The target is a Sel1 repeat family protein from a Hyphomicrobiales bacterium, and the sequence shown may be just one domain of it. The binder is a nanobody of 122 residues.

Target sequence: MHNLAVGASARDDGKADYALASKWYQEAASYGLADSQFNLGILSEHGLGVPTNLAEAYKWFALAAKNGDQEAAKRRELVKLEARSYRACRGRRGRQGLEG

Starting nanobody: QVQLQESGGGLVQAGGSLRLSCAASGNTFSILLTGWYRQAPGKEREFVASININGRTYYADSVKGRFTISRDNAKNTVYLQMNSLKPEDTAVYYCAVLVMKGDPGYRGRYYWGQGTQVTVSS

Predicted complex (target, then binder):
């Protein structure tokens, strides 16, 4: 793994590059690492370095929960409730947007 | 580690206002997001509002236009200004912060306050 992108995301000036961090977490998540899956859920839920996508966040938290992450199960439920409110507000795509 | 101290709850009549505060101490540099959640008796904890490190704010539909979240970086404090309060806003309000670092293997963590009671009488 290339440590330069991780080093840049760990800078103490608050300018972490979450787009680069997302790439590293996606690689680790493909190997089933629950912590990386949890972190991808966070990035997707809050739009950090990637577009906000509550359906994607739900999927990552569900995967992390399957791999034993109890906090991810709690986040999954919170995001599910948030996604329902979002779909109600957005109308035209809400019923098809969450297929978890 | 991050410690949170909530304040500002209380009893208020419908239509009134309250301002909640969440003061953070410890390693606050790594806080990416501060949020408010609430839990009424017999209900699940629900999202109320959040403000991220870039200053963007998000609100639940039920509070939009009535609640305003803001941050004072000099005091490491996040505020929730609650106007036009309704009996349905009665709940324990929790402050939560998301701490995340980009280090390989660092798992994001949520820290929670102990909650402050808001009671809105009609």
């Amino acid at each position: 793994m290339h440590n330069l992108a991780v080093g840049a995301s760990a800078r103490d000036d608050g300018k972490a590059d979450y787009a680069l961090a997302s790439k590293w977490y996606q690689e680790a998540a493909s190997y089933g690492l629950a912590d990386s899956q949890f972190n991808l859920g966070i990035l997707s839920e809050h739009g950090l370095g990637v577009p906000t996508n509550l359906a994607e966040a739900y999927k990552w938290f569900a995967l992390a929960a399957k791999n034993g992450d109890q906090e991810a199960a709690k986040r999954r439920e919170l995001v599910k409730l948030e996604a329902r409110s979002y779909r109600a507000c957005r109308g035209r795509r809400g019923r098809q947007g969450l297929e978890g | 580690q991050v410690q949170l101290q909530e304040s500002g709850g209380g009893l208020v009549q419908a239509g009134g206002s309250l301002r909640l505060s969440c003061a953070a101490s410890g390693n606050t540099f790594s806080i990416l997001l501060t949020g408010w959640y609430r839990q009424a008796p017999g209900k699940e904890r629900e999202f109320v509002a959040s403000i991220n490190i870039n200053g963007r704010t998000y609100y639940a539909d039920s509070v939009k236009g009535r609640f305003t979240i803001s941050r004072d970086n000099a005091k490491n404090t996040v505020y929730l200004q609650m106007n036009s309060l309704k009996p349905e806003d009665t709940a324990v309000y929790y402050c939560a912060v998301l701490v995340m670092k980009g280090d390989p293997g660092y798992r994001g963590r949520y820290y929670w306050g102990q909650g402050t009671q808001v009671t809105v009488s009609s």

The site is a mostly helical surface of the target, where aromatic and aliphatic residues such as Tyr18, Tyr25, Phe38 and Ile42 mix with polar and charged ones. Numbering runs sequentially along each chain and follows no antibody scheme.

All structures and binding effects here are computed predictions, and none has been measured. Each variant is compared with the parent, the best design up to that point. The starting nanobody has no reliably modelled position on the target.

What happens with p.Tyr110His, which puts a smaller, more polar ring into CDR3, at a position with no established contacts?

Result: A predicted loss, so the parent stays. Neither design docks convincingly, which leaves no contacts to explain the difference.

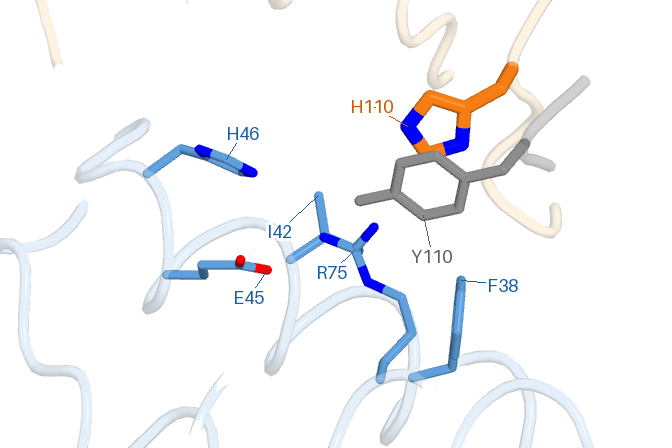
Close-up of p.Tyr110His, with the old side chain in gray, the new one in orange, and target residues Phe38, Ile42, Glu45, His46 and Arg75 in blue. Here and below, any dashes link polar atoms that lie close in one sampled model; some don't hold up in repeat predictions, and the text doesn't count them.

How does the same position respond to p.Tyr110Pro, which removes the aromatic ring and constrains the backbone?

Result: This replacement is expected to reduce affinity. The binding mode remains unresolved, though the two replacements together hint that tyrosine offers something useful here.

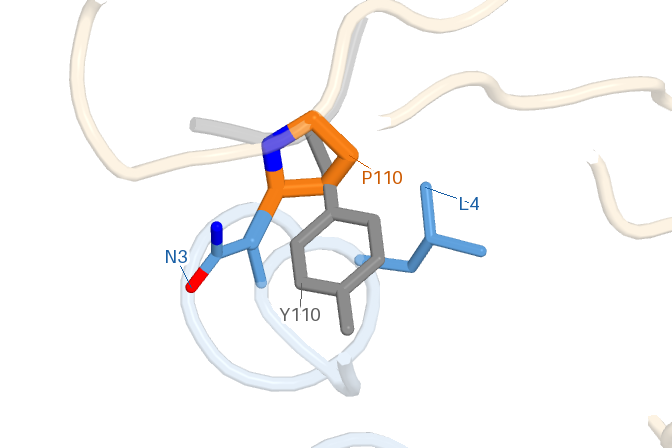
p.Tyr110Pro near target Asn3 and Leu4, with the parent laid onto the variant's pose.

What about p.Arg107Gly, which strips a long, positive CDR3 side chain whose partners are unknown?

Result: The variant is expected to be a weaker binder. Glycine removes charge and loosens the loop, but without a dependable complex neither effect can be singled out.

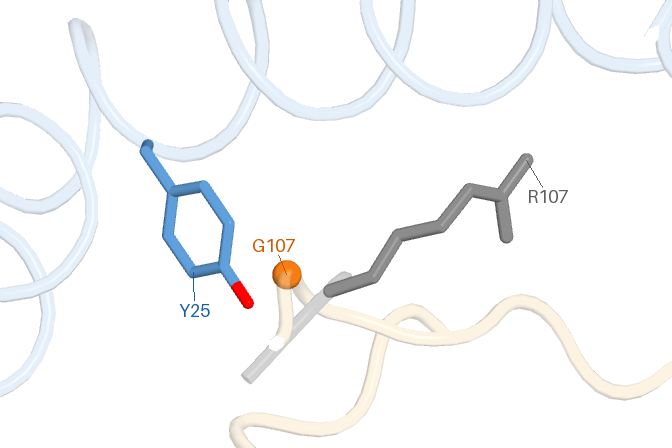
p.Arg107Gly near target Tyr25, with the parent laid onto the variant's pose.

And if that arginine gives way to a short, neutral amide, as in p.Arg107Asn?

Result: Again a predicted loss, with the placement still uncertain. Glycine and asparagine both lack arginine's length and charge, so either property may matter.

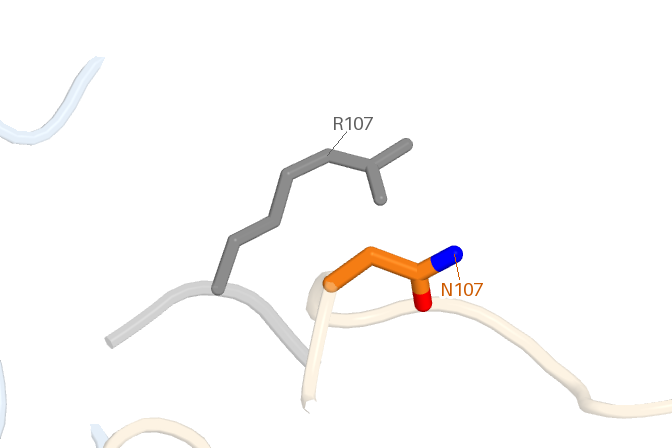
p.Arg107Asn, with the parent laid onto the variant's pose and no target residue close enough to draw.

In CDR1, what follows from p.Phe29Asp, which exchanges a hydrophobic ring with no assigned contacts for a small acid?

Result: Predicted binding is essentially unchanged, and the parent is retained. The nanobody still finds no definite position, so little can be inferred about this residue.

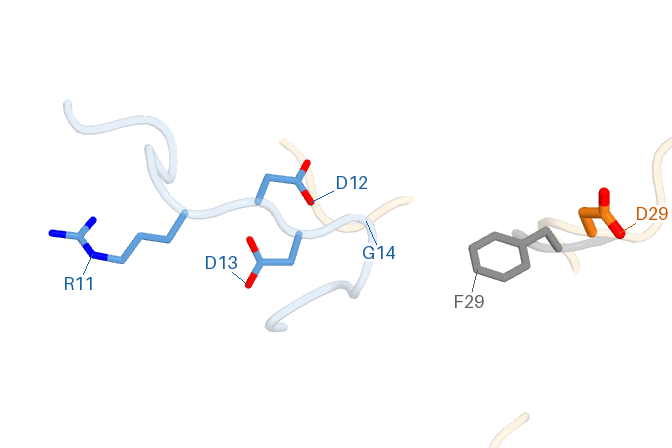
p.Phe29Asp with target Arg11, Asp12, Asp13 and Gly14.

What does p.Gly108Asp do, adding an acidic side chain to a CDR3 glycine whose role is undefined?

Result: It is expected to reduce affinity. The loop may need glycine's flexibility, but there is no trustworthy interface against which to check that idea.

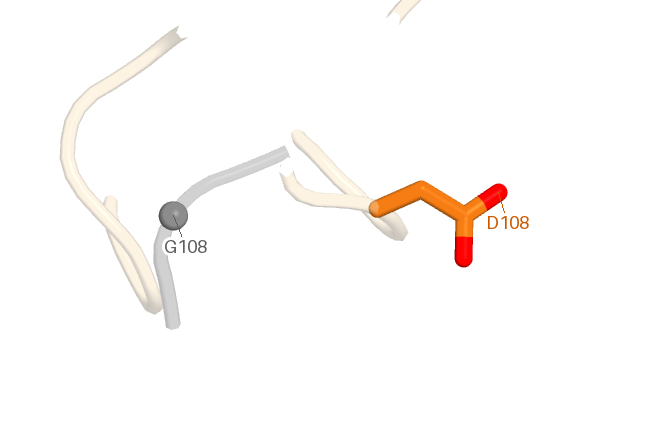
p.Gly108Asp, with the parent laid onto the variant's pose and no target residue near enough to show.

How does p.Leu32Glu fare, placing a carboxylate in CDR1 where leucine has no identifiable partner?

Result: A predicted gain, and this variant becomes the parent. The complex now takes a well-defined form, in which binder Glu32 lies against target Tyr18 and hydrogen-bonds to it. Glutamate keeps some hydrocarbon surface while adding an acceptor that leucine lacks, and that directional bond plausibly helps fix the nanobody in place.

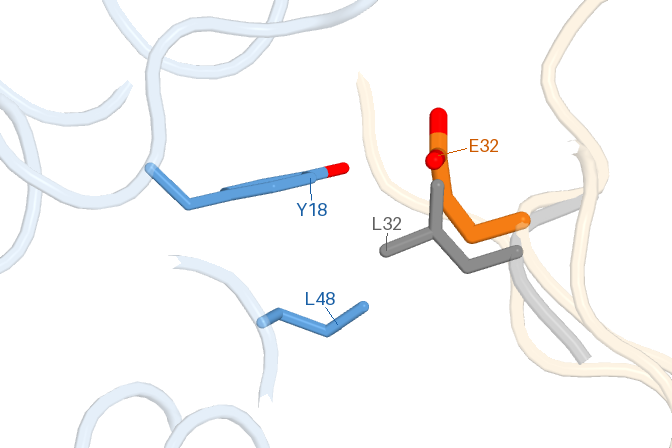
p.Leu32Glu with target Tyr18 and Leu48.

In this parent, Leu98 of CDR3 rests against target Ile42. What comes of enlarging it with p.Leu98Trp?

Result: The variant is expected to be a much weaker binder. Its docking is no longer reliable. Leucine against isoleucine is a natural hydrophobic pairing, and the bulky, rigid indole probably does not fit the same space.

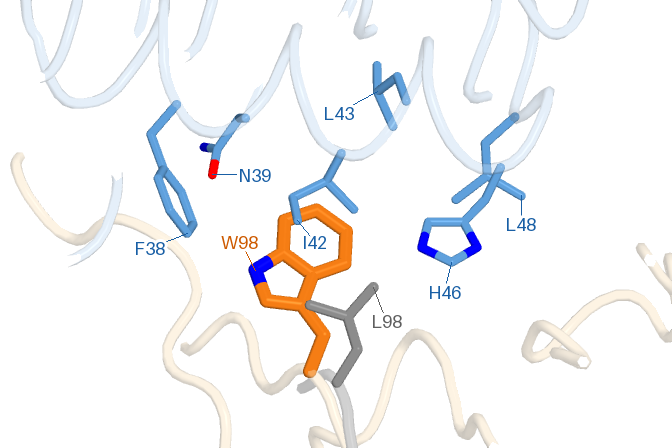
p.Leu98Trp with target Phe38, Asn39, Ile42, Leu43, His46 and Leu48.

Tyr58 of CDR2 makes no consistent contact with the target. What is the effect of p.Tyr58Arg?

Result: A large predicted gain, carried forward alongside Glu32. The nanobody shifts on the target, and its Arg58 forms a salt bridge with target Glu82 while touching target Gly100. A long, positive side chain seems to reach an acid that tyrosine leaves unused, although the repositioning may also contribute.

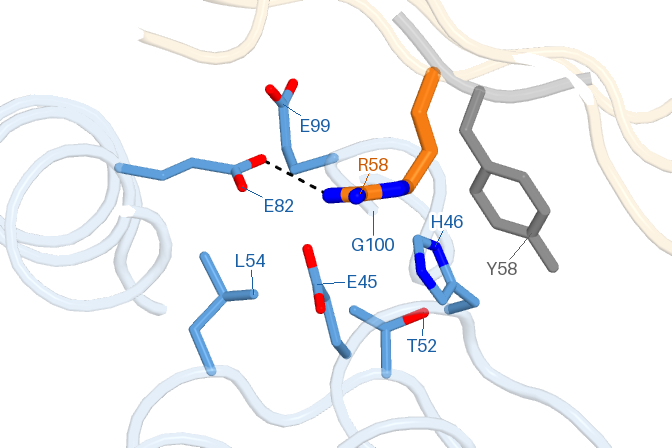
p.Tyr58Arg with target residues including Glu45, His46, Glu82 and Gly100.

Binder Gly108 now hydrogen-bonds through its backbone to target Asn39. How does p.Gly108Asp behave in this setting?

Result: It is expected to reduce affinity sharply. The model loses its settled arrangement. Aspartate could in principle make the same backbone bond, so the likely trouble is its side chain, which may crowd the interface or alter the loop's shape.

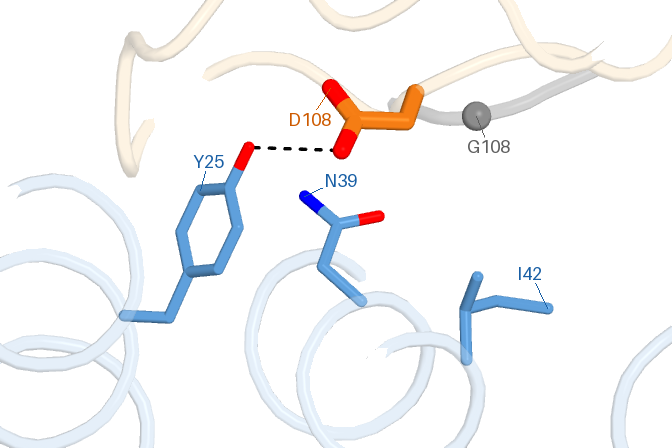
p.Gly108Asp with target Tyr25, Asn39 and Ile42.

Met100 of CDR3 nestles among target Tyr18, Tyr25, Asn39 and Ile42, and its backbone hydrogen-bonds to Tyr18. What if it is shortened by p.Met100Ser?

Result: The predicted loss is large, and no clear binding mode survives. Methionine is flexible and nonpolar, well suited to filling an irregular space between aromatic and aliphatic groups. Small, polar serine presumably leaves that space empty.

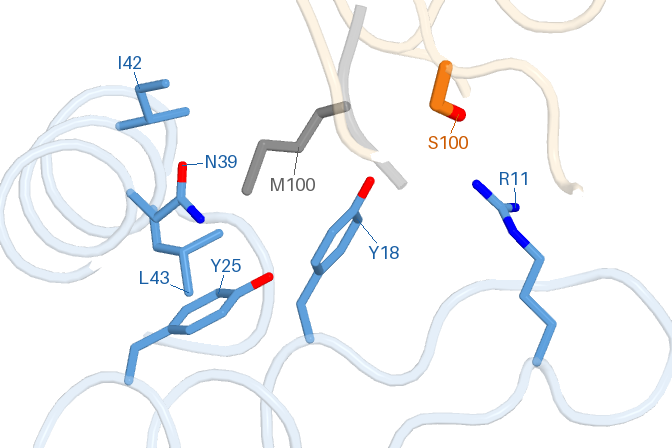
p.Met100Ser laid onto the parent's pose, with target residues including Tyr18, Tyr25, Asn39 and Ile42.

Binder Tyr110 now lies against target Phe38, Ile42 and Arg75 and hydrogen-bonds to His46. What does removing its side chain with p.Tyr110Gly do?

Result: This variant is expected to be a far weaker binder, and it cannot be placed with any certainty. Glycine supplies neither the ring's packing surface nor its hydroxyl, and added backbone freedom may compound the cost.

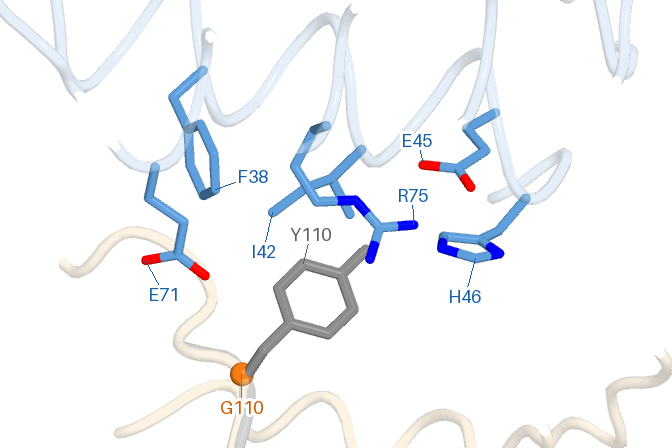
p.Tyr110Gly laid onto the parent's pose, with target residues including Phe38, Ile42, His46 and Arg75.

Back at binder Gly108, with its backbone bond to target Asn39, how does the largely neutral ring of p.Gly108His compare?

Result: A large predicted loss, with the docking again in doubt. Since both an acid and an imidazole fare badly, negative charge alone is an unlikely explanation. Limited room, or a backbone shape that favors glycine, would account for both.

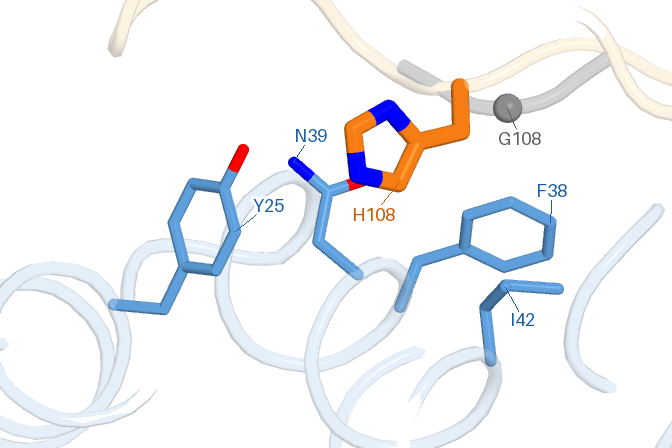
p.Gly108His with target Tyr25, Phe38, Asn39 and Ile42.

Binder Arg107 forms salt bridges with target Asp35, Asp69 and Glu71, and leans on Asp35 and Phe38. What follows when p.Arg107Glu reverses its charge?

Result: The replacement is expected to reduce affinity greatly. No convincing complex remains, probably because glutamate is repelled by the cluster of acids. A need for positive charge would also fit the earlier results with glycine and asparagine.

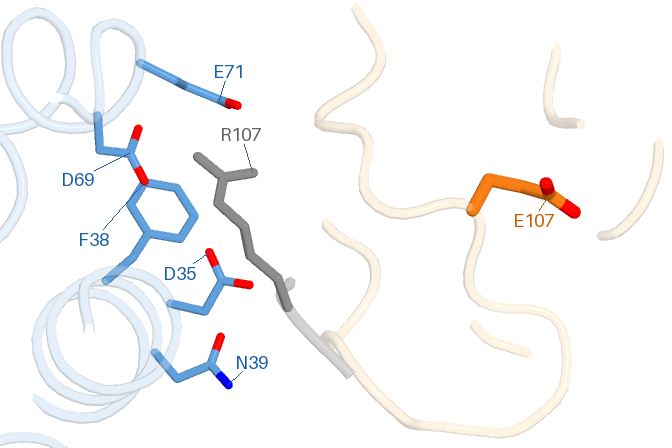
p.Arg107Glu laid onto the parent's pose, with target Asp35, Phe38, Asn39, Asp69 and Glu71.

Its CDR3 neighbor Tyr106 engages the target only through a backbone hydrogen bond to Asn39. Where does p.Tyr106Asp lead?

Result: The variant is expected to be a stronger binder and becomes the parent, keeping Glu32 and Arg58. Asp106 makes the same backbone bond, and the new contacts appear elsewhere: binder Met100 reaches target Leu43, and binder Tyr110 adds a hydrogen bond to target Arg75. The benefit therefore looks indirect, perhaps arising from a loop that seats better.

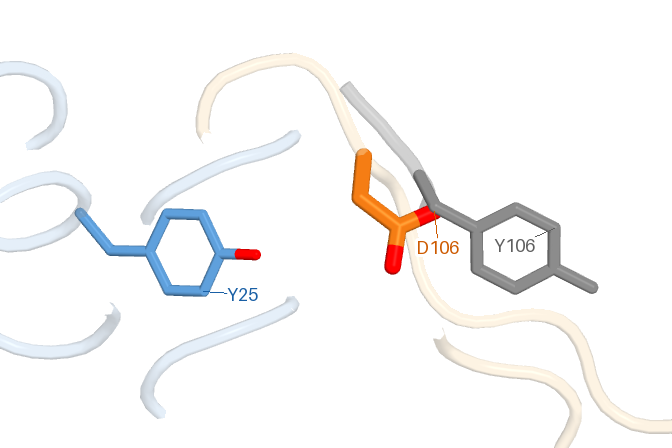
p.Tyr106Asp with target Tyr25.

Binder Tyr110 thus touches target Phe38, Ile42 and Arg75 and hydrogen-bonds to both His46 and Arg75. What happens with p.Tyr110Gln, which offers an amide in place of the phenol?

Result: The prediction is a large loss. Gln110 still touches and hydrogen-bonds to Arg75, but the contacts with Phe38, Ile42 and His46 vanish. Farther away, binder Glu32 parts from target Leu48, binder Glu46 parts from target Leu81, and binder Met100 loses its backbone bond to target Tyr18. Taken with histidine, proline and glycine, this suggests that tyrosine's large ring and polar tip help brace the wider interface.

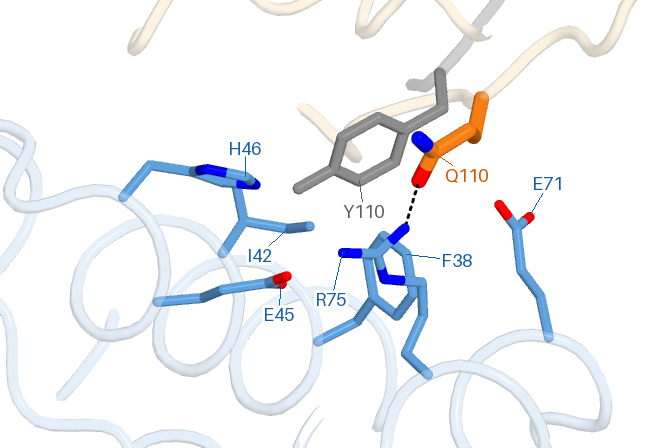
p.Tyr110Gln with target Phe38, Ile42, Glu45, His46, Glu71 and Arg75.

What of p.Arg107Lys, which swaps one positive residue for another where the binder meets target Asp35, Phe38, Asp69 and Glu71?

Result: Predicted affinity stays about level, and the parent keeps arginine. Lys107 preserves the packing against Asp35 and Phe38 and the salt bridges to Asp35 and Asp69, but not the bridge to Glu71. A long, positive side chain appears to be the main requirement, with that particular bridge dispensable.

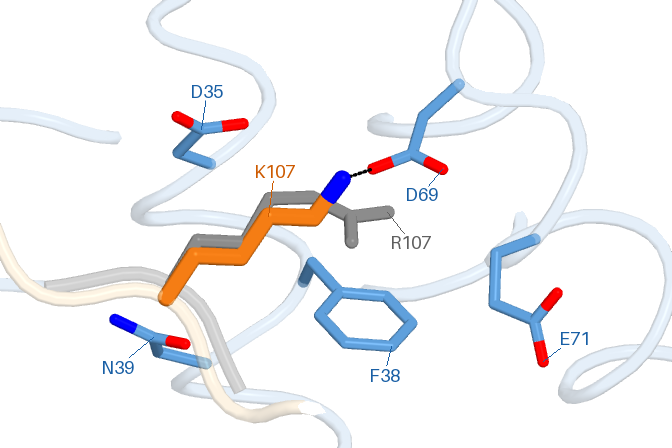
p.Arg107Lys with target Asp35, Phe38, Asn39, Asp69 and Glu71.

Binder Asp106 holds target Asn39 through its backbone. How does the loop respond to p.Asp106Pro?

Result: A predicted loss, so aspartate stays. Pro106 keeps the bond to Asn39, and binder Arg107 gains packing against target Glu71. However, binder Met100 loses its backbone bond to target Tyr18 and its contact with Tyr25. Tyrosine, aspartate and proline all make the same direct bond, so their differences probably come from how each shapes the rest of CDR3.

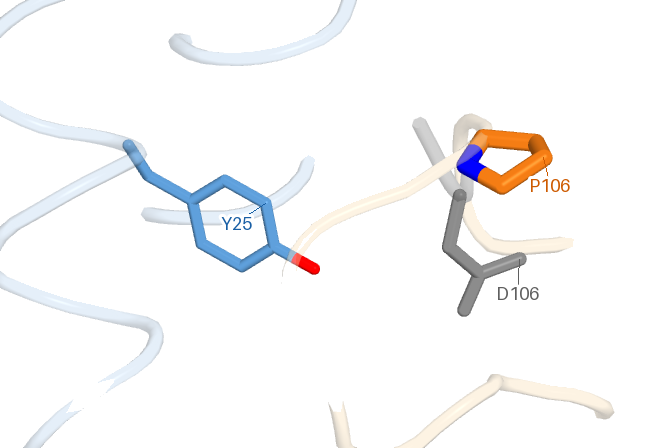
p.Asp106Pro with target Tyr25.

The best design overall is p.Leu32Glu + p.Tyr58Arg + p.Tyr106Asp. It is expected to be a much stronger binder than the starting nanobody, and its interface is modelled with confidence.

Final nanobody: QVQLQESGGGLVQAGGSLRLSCAASGNTFSIELTGWYRQAPGKEREFVASININGRTRYADSVKGRFTISRDNAKNTVYLQMNSLKPEDTAVYYCAVLVMKGDPGDRGRYYWGQGTQVTVSS

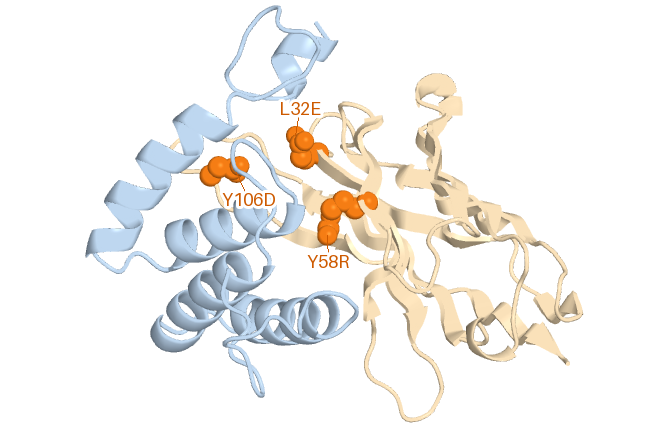
The whole final complex, with the target in pale blue, the binder in pale orange, and the side chains from p.Leu32Glu + p.Tyr58Arg + p.Tyr106Asp as orange spheres.

What, then, does this target want from a binder? The predictions favor a CDR3 that covers the hydrophobic surface around target Ile42, with a modest aliphatic side chain at binder position 98, a long nonpolar one at 100, and tyrosine at 110. They favor arginine or lysine at 107, facing target Asp35 and Asp69. Target Asn39 is met by the binder's backbone at 106 and 108, where aspartate and glycine, respectively, do best among the residues tried.

Around that core, the predictions favor glutamate at binder position 32 to bond with target Tyr18, and arginine at 58 to pair with target Glu82. Other modelled contacts remain untested, including binder Arg56 with the backbone of target His46 and Gly47, binder Pro104 with target Trp24, and the nanobody's framework Tyr37 with target Arg75 and Leu78.

The choices the predictions disfavor in the binder are extra bulk at 98, a small polar residue at 100, proline at 106, a neutral or acidic residue at 107, an added side chain at 108, and giving up the tyrosine at 110.